The target is a DUF305 domain-containing protein from Mycobacteriales.

Target sequence: MFLQMMYPHHAQAVEMAKLVPTRSQNQQVKDLATAIENAQAPEMQQMTTLLAGFGKPAPSATMSHSMPGLMTPQQMTELTGLSGAAFDKMWLQMMVEHHQGAITMANDELKNGTNADAKKMAEAIIAAQQGEIATMNGMLAKM

Starting minibinder sequence: QSSSSEEELKKKIKAQLKNLKKKRKALEKRLKAVKKKKKKGKGDDDDDTTEQILEIELRRVGNQMKVLIDMLKQ

Backbone model:
């Protein structure tokens, strides 16, 4: 369940990152979006690979039920309609919330999961996304 | 069947590792450039943030590679 839930959760972060090049003029937001896309897309490939190793199908990039920190369609529409500093601020705020949700799910895997590779991935996600949250909060404080 | 599927899976893992090694090399080059700029006294707060992002990204690539390497050892 962790891999099936985290995959679409990551897919949304990638979707959010792809909004940035045409909407932001802040190089640090652009650099962060690139870093998030470059990190989360390979992790999604790893989730697919790990599921295949279990004999399970590739996960869906879309899910019907809510997850911690996931943006609603209305939130995504609102974000897509912004540009400049307003976009940067909302994007950072939403991405912090999104990362916090991922950390919640990864902690649940560490507590309740039984697969060593999935748990190792969960540990890596927590460490990296905590660092990214600190960076984003630092950027938000300068706004 | 099962054996053939395992070889296909290992091929995908090895391809992912190759791509991650290229990413790591590019990130190391960028981090070195930012650190060099800061040593020359030309850095600012934006360069500090850029360095933080690059260091996080490098650590994340390293952890991604570790997961894949462990999967090959099964």
């Amino acid at each position: 369940m962790f891999l099936q839930m985290m995959y679409p959760h990551h897919a949304q972060a990638v979707e959010m990152a792809k909004l940035v090049p045409t909407r932001s003029q802040n190089q640090q937001v652009k650099d962060l979006a690139t870093a998030i896309e470059n990190a989360q897309a390979p992790e999604m490939q790893q989730m697919t690979t790990l599921l295949a190793g279990f004999g399970k199908p590739a996960p869906s990039a879309t899910m019907s039920h809510s997850m911690p920190g996931l943006m609603t369609p209305q939130q995504m529409t609102e974000l897509t309609g912004l540009s400049g500093a307003a976009f940067d601020k909302m994007w950072l705020q939403m991405m912090v919330e999104h990362h916090q949700g991922a950390i919640t799910m990864a902690n649940d895997e560490l507590k309740n999961g039984t697969n060593a590779d999935a748990k190792k991935m969960a540990e890596a996600i927590i460490a990296a996304q905590q660092g990214e949250i600190a960076t984003m909060n630092g950027m938000l404080a300068k706004m | 069947q099962s054996s053939s599927s395992e070889e296909e899976l290992k091929k995908k893992i090895k391809a992912q590792l190759k791509n991650l090694k290229k990413k790591r090399k590019a990130l190391e080059k960028r981090l070195k450039a930012v650190k060099k700029k800061k040593k020359k006294g030309k850095g600012d707060d934006d360069d500090d943030t850029t360095e933080q992002i690059l260091e996080i990204e490098l650590r994340r690539v390293g952890n991604q590679m570790k997961v894949l390497i462990d999967m090959l050892k099964q």

Every structure and effect on binding described here is a computed estimate, presumably reasonable but not measured.

## Trial 1: I13V/I53P/E57A

The binder edits I13V/I53P/E57A are predicted to be deleterious. In the parent, I13 on helix 1 rests against target T49, while on helix 2, I53 meets target D31 and L32, and E57 meets target A35. The variant cannot be placed reliably on the target. Proline may disrupt helix 2, although the other edits also remove contact surface and could share the blame.

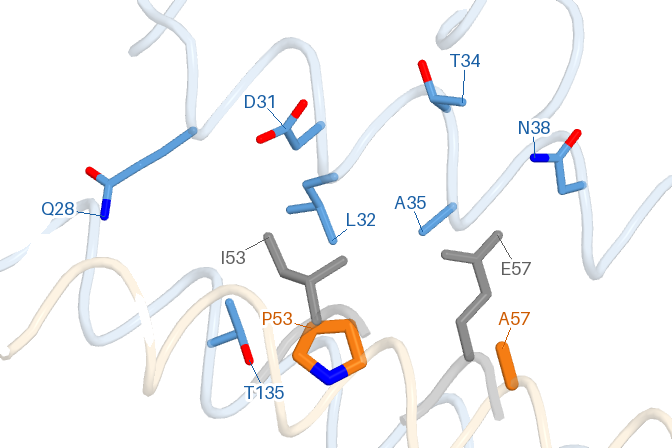
Binder edits I53P/E57A near target D31, L32 and A35, with old side chains in gray, new ones in orange and target residues in blue. The close-ups each come from a single predicted structure, whose polar contacts are dashed; the text follows the consensus of the predictions, so the two can differ.

## Trial 2: D46L/I53A

D46L/I53A underperforms in silico. Binder D46, on helix 2, originally lies against target Q28 and hydrogen-bonds to it through the backbone. The variant's binding mode is uncertain. Alanine suits a helix but may be too small to cover target L32 as I53 does, though its effect cannot be separated from that of D46L.

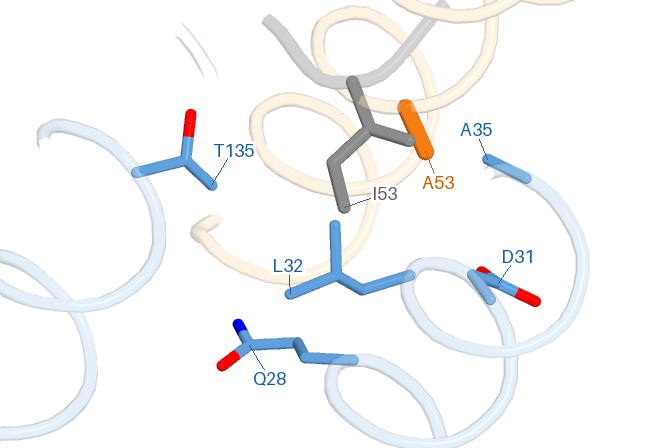
Binder edit I53A near target D31, L32 and A35.

## Trial 3: L20Y/I56M

L20Y/I56M is computed to be unfavorable. In the parent, L20 on helix 1 contacts target P42, and I56 on helix 2 lies over target G131 and E132. No dependable arrangement emerges for the variant. Both edits lengthen a compact aliphatic side chain, and either might spoil a close fit between helices.

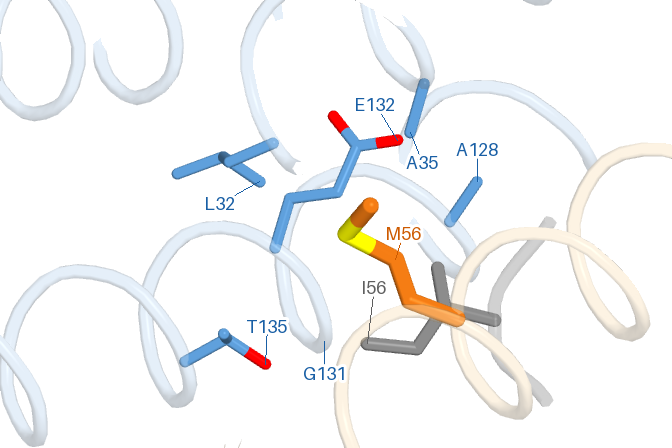
Binder edit I56M near target A128, G131 and E132.

## Trial 4: L20K/T49V

L20K/T49V is predicted to weaken binding. Lysine introduces a charge where binder L20 meets target P42, and valine removes the hydroxyl of binder T49, which sits on helix 2 against target Q28 and M139. The modelled complex is too uncertain to show which change matters.

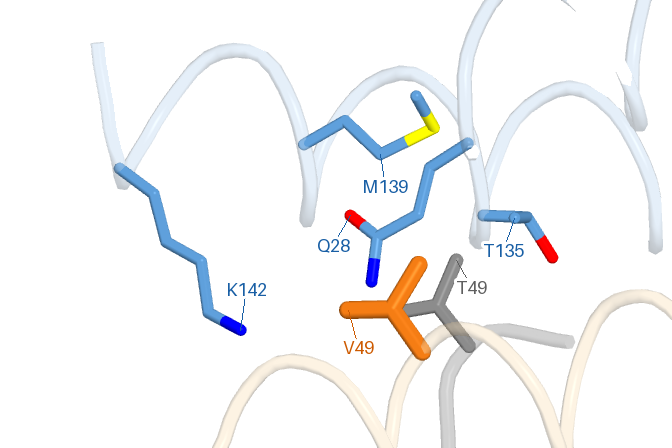
Binder edit T49V near target Q28 and M139.

## Trial 5: Q1L

Q1L is predicted to be neutral and is not retained. Neither glutamine nor leucine holds a lasting target contact from the binder's N-terminal loop. Elsewhere, binder I53 loses touch with target D31 and binder Q64 loses its backbone hydrogen bond to target Q46, apparently at little cost.

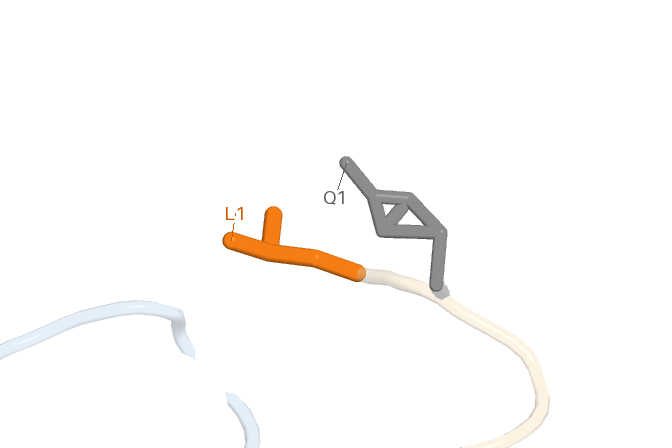
Binder edit Q1L, with the old binder laid onto the new pose and no target residue close enough to be drawn.

## Trial 6: D70R

D70R performs about as well as the parent in silico and is set aside. Near the end of helix 2, binder D70 forms a salt bridge with target K120, whereas arginine pairs with target D117. The backbone hydrogen bond from binder Q64 to target Q46 again disappears. Because the target offers both charges here, the reversal probably exchanges one ion pair for another of similar value.

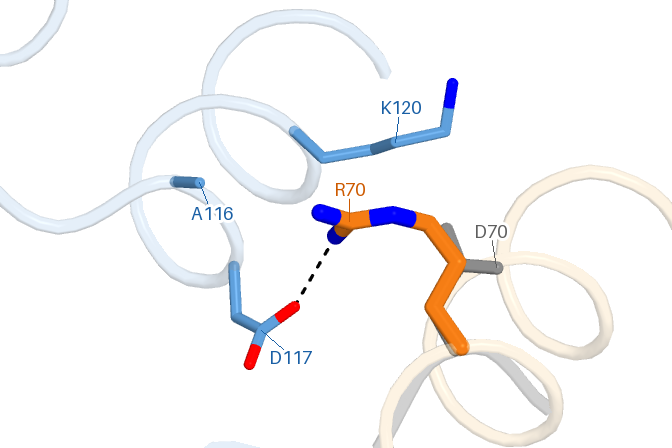
Binder edit D70R near target D117 and K120.

## Trial 7: V67L

V67L is predicted to strengthen binding greatly, and the variant becomes the parent. Valine at this helix 2 position contacts target K120 and M121. Leucine keeps those partners and also reaches target D117. Its greater length probably fills the space beside the methionine and the aliphatic part of the lysine more completely, and leucine is also the better helix former.

Farther away, binder T50 gains a hydrogen bond to target D31. Binder D70 no longer packs against target K120, and binder Q64 gives up its backbone hydrogen bond to target Q46, but these losses are evidently affordable.

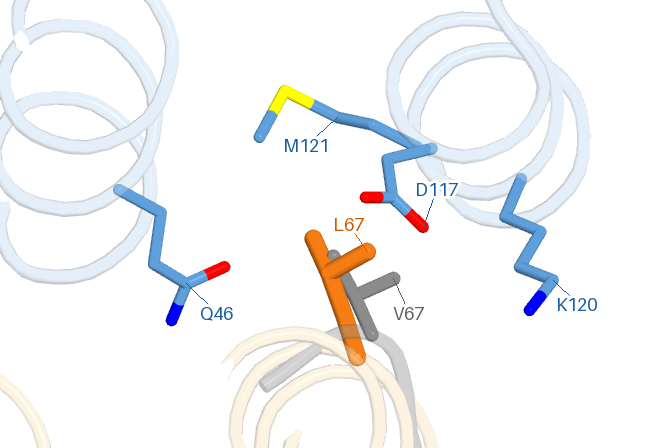
Binder edit V67L near target D117, K120 and M121.

## Trial 8: D46S/Q64E/M71L

D46S/Q64E/M71L is computed to be strongly unfavorable. Along helix 2 of the parent, D46 touches target Q28 and M71 lies against target T49 and L50. Between them, Q64 contacts target Q46 and hydrogen-bonds to target E43 and the backbone of target A39.

The variant has no well-defined placement. Glutamate lacks the amide donor of glutamine and would bring a negative charge beside target E43. This is a plausible cause, though the other edits may contribute.

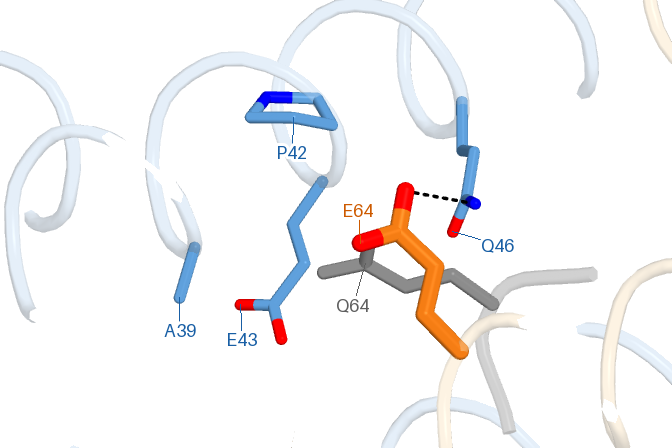
Binder edit Q64E near target A39, E43 and Q46.

## Trial 9: L9M/I56L/E57D

L9M/I56L/E57D underperforms by a wide margin in silico. On helix 1, methionine only grazes target T49 and G53, where L9 sat firmly against target T49. On helix 2, I56 spans target A128, G131 and E132, but leucine retains only G131. Binder D57 preserves the contact with target A35 and the hydrogen bond to target N38, while binder N63 loses target A124.

These conservative edits together appear to loosen the packing. The change at position 56 suggests that side-chain shape matters there as well as hydrophobicity.

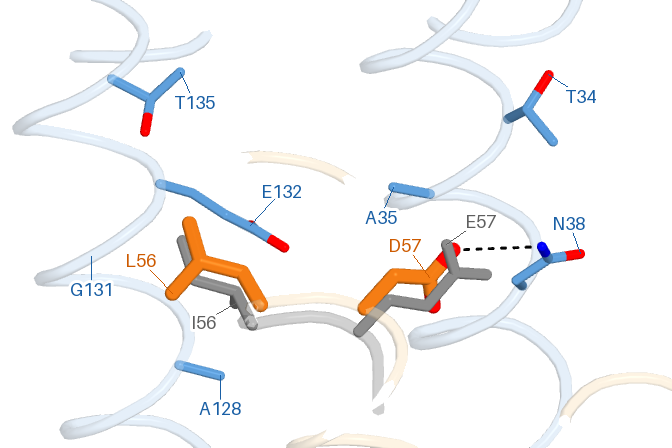
Binder edits I56L/E57D near target A35, N38, A128, G131 and E132.

## Trial 10: L20Y

On its own, L20Y is predicted to be highly deleterious. The parent's leucine contacts target P42, and with tyrosine the binder no longer settles convincingly on the target. A broad, rigid ring may not fit this site. The result also suggests that L20Y could account for the decline in trial 3, leaving the effect of I56M unknown.

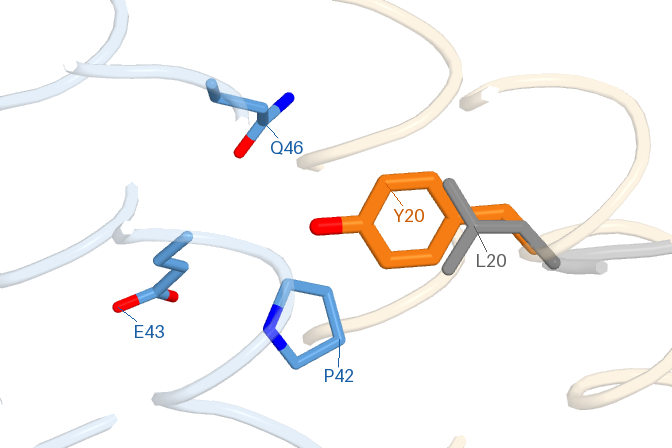
Binder edit L20Y near target P42, E43 and Q46.

## Trial 11: L9I/R59F

L9I/R59F outperforms the parent in silico and is carried forward. At binder position 9, the contact shifts from target T49 to target A52. On helix 2, R59 has no persistent partner, whereas phenylalanine lies across target A127 and A128. These alanines present a low, nonpolar surface that should suit a flat ring, although neither edit is tested alone. Binder Q64 also recovers its backbone hydrogen bond to target Q46, and binder T50 loses its bond to target D31.

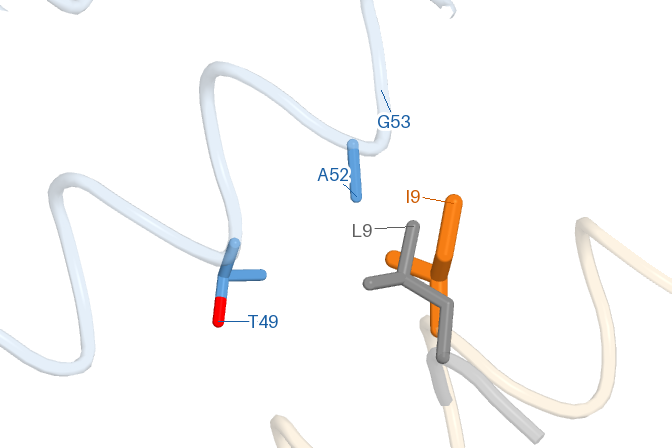
Binder edit L9I near target T49, A52 and G53.

## Trial 12: F59Y/Q64Y

F59Y/Q64Y is predicted to weaken binding severely. The first edit adds a hydroxyl to the binder ring covering target A127 and A128. The second replaces the glutamine that hydrogen-bonds to target A39, E43 and Q46. The resulting complex is unreliable. Tyrosine is probably too bulky to reproduce that network, but a penalty from the hydroxyl at position 59 remains possible.

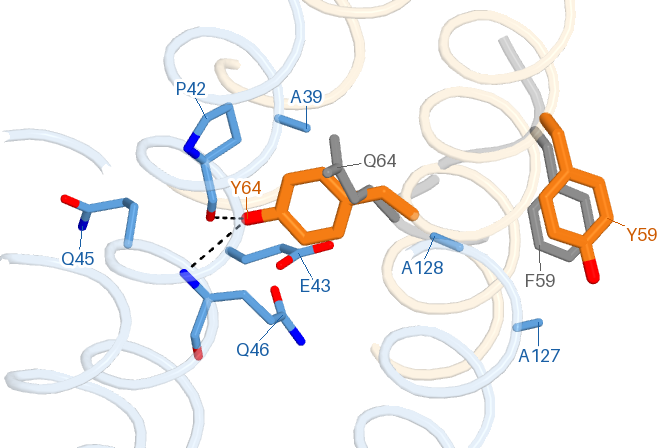
Binder edits F59Y/Q64Y near target A39, E43, Q46, A127 and A128.

## Trial 13: Q52E/I53S/N63M

Q52E/I53S/N63M is computed to be very unfavorable. On the parent's helix 2, Q52 only brushes target T135, I53 rests on target D31 and L32, and N63 meets target A124. The variant's position on the target is unresolved. Serine would remove hydrophobic cover from target L32, consistent with the earlier declines involving proline and alanine, though each of those also came with other edits.

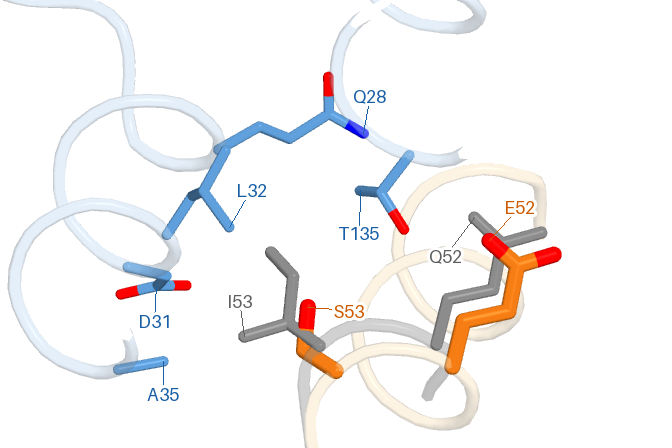
Binder edits Q52E/I53S near target D31, L32 and T135.

## Trial 14: Q1L/L20R/K66D

Q1L/L20R/K66D is predicted to be beneficial, and this variant replaces the parent. Binder L1 now reaches target G53, which the glutamine did not. Binder L20 had only skimmed target P42 and Q46, whereas arginine rests against P42, perhaps through its long, flexible stem. On helix 2, K66 had no regular partner, and aspartate makes slight contact with target K120, where a negative charge should be more welcome.

The gain comes despite binder D70 approaching the like-charged target D117 and binder K23 losing its hydrogen bond to the backbone of target N38. No single edit can be credited, and Q1L alone was neutral in an earlier background. The arginine does suggest that positive charge at position 20 is not enough to explain trial 4.

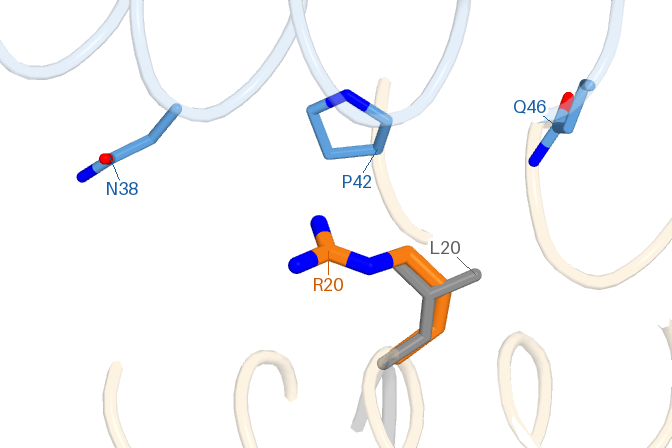
Binder edit L20R near target N38, P42 and Q46.

## Trial 15: K23Y/E57Q

With K23Y/E57Q, predicted binding is essentially unchanged, and the parent stands. On helix 1, tyrosine contacts target N38 as lysine did. Binder Q57 stays against target A35 and adds a hydrogen bond to target E132.

Binder Q16 gains a contact with target Q45, binder R20 a hydrogen bond to the backbone of target N38, and binder R30 a salt bridge with target D31. Meanwhile, binder T50 loses its backbone hydrogen bond to target Q28, and binder R60 loses its bond to target Q40. These changes may roughly cancel.

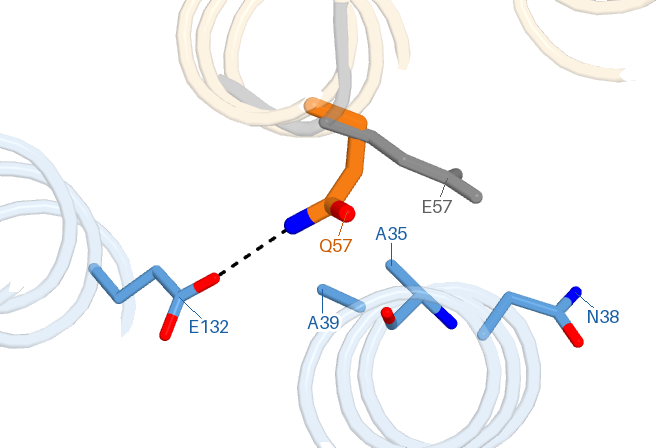
Binder edit E57Q near target A35, N38 and E132.

## Trial 16: I13V

I13V is computed to be neutral and is not adopted. The shorter binder side chain keeps only a glancing contact with target T49, so close packing here seems dispensable. Although the background differs, this points toward I53P or E57A as the source of the decline in trial 1.

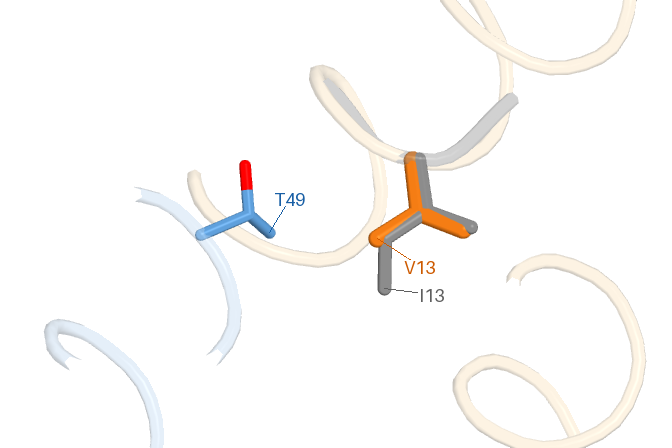
Binder edit I13V near target T49.

## The resulting design

The best design comes from trial 14 and carries Q1L/L9I/L20R/R59F/K66D/V67L. It far outperforms the starting design in silico, and its interface is predicted with confidence.

Final sequence: LSSSSEEEIKKKIKAQLKNRKKKRKALEKRLKAVKKKKKKGKGDDDDDTTEQILEIELFRVGNQMDLLIDMLKQ

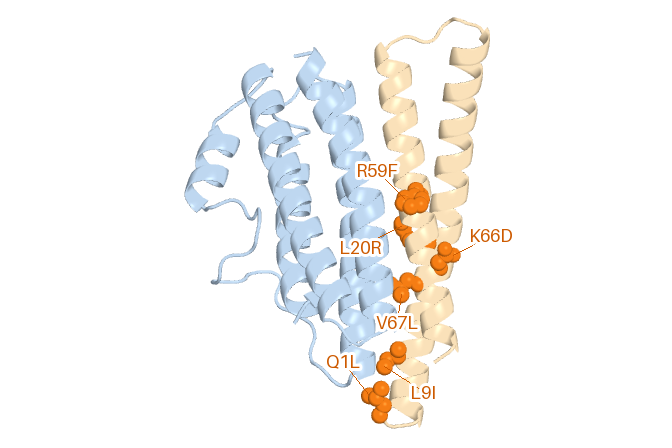
The whole final complex, with the target in pale blue, the binder in pale orange and side chains that differ from the start as orange spheres.

The predictions favor an interface carried mainly by binder helix 2. The clearest preference is for leucine over valine at position 67, against target D117, K120 and M121. Combined edits support, less directly, isoleucine at 53 against target L32, isoleucine at 56 over target G131 and E132, and phenylalanine at 59 over target A127 and A128. At the polar center, binder Q64 supplies an amide to target A39 and E43. Binder R60, which was never edited, forms salt bridges with target E43 and E132.

On helix 1, the predictions accept leucine or arginine at position 20 beside target P42 and tolerate valine at 13. Either charge appears to serve at position 70 on helix 2. They most clearly disfavor tyrosine at 20, and with less certainty they argue against proline or small residues at 53 and against glutamate or tyrosine at 64.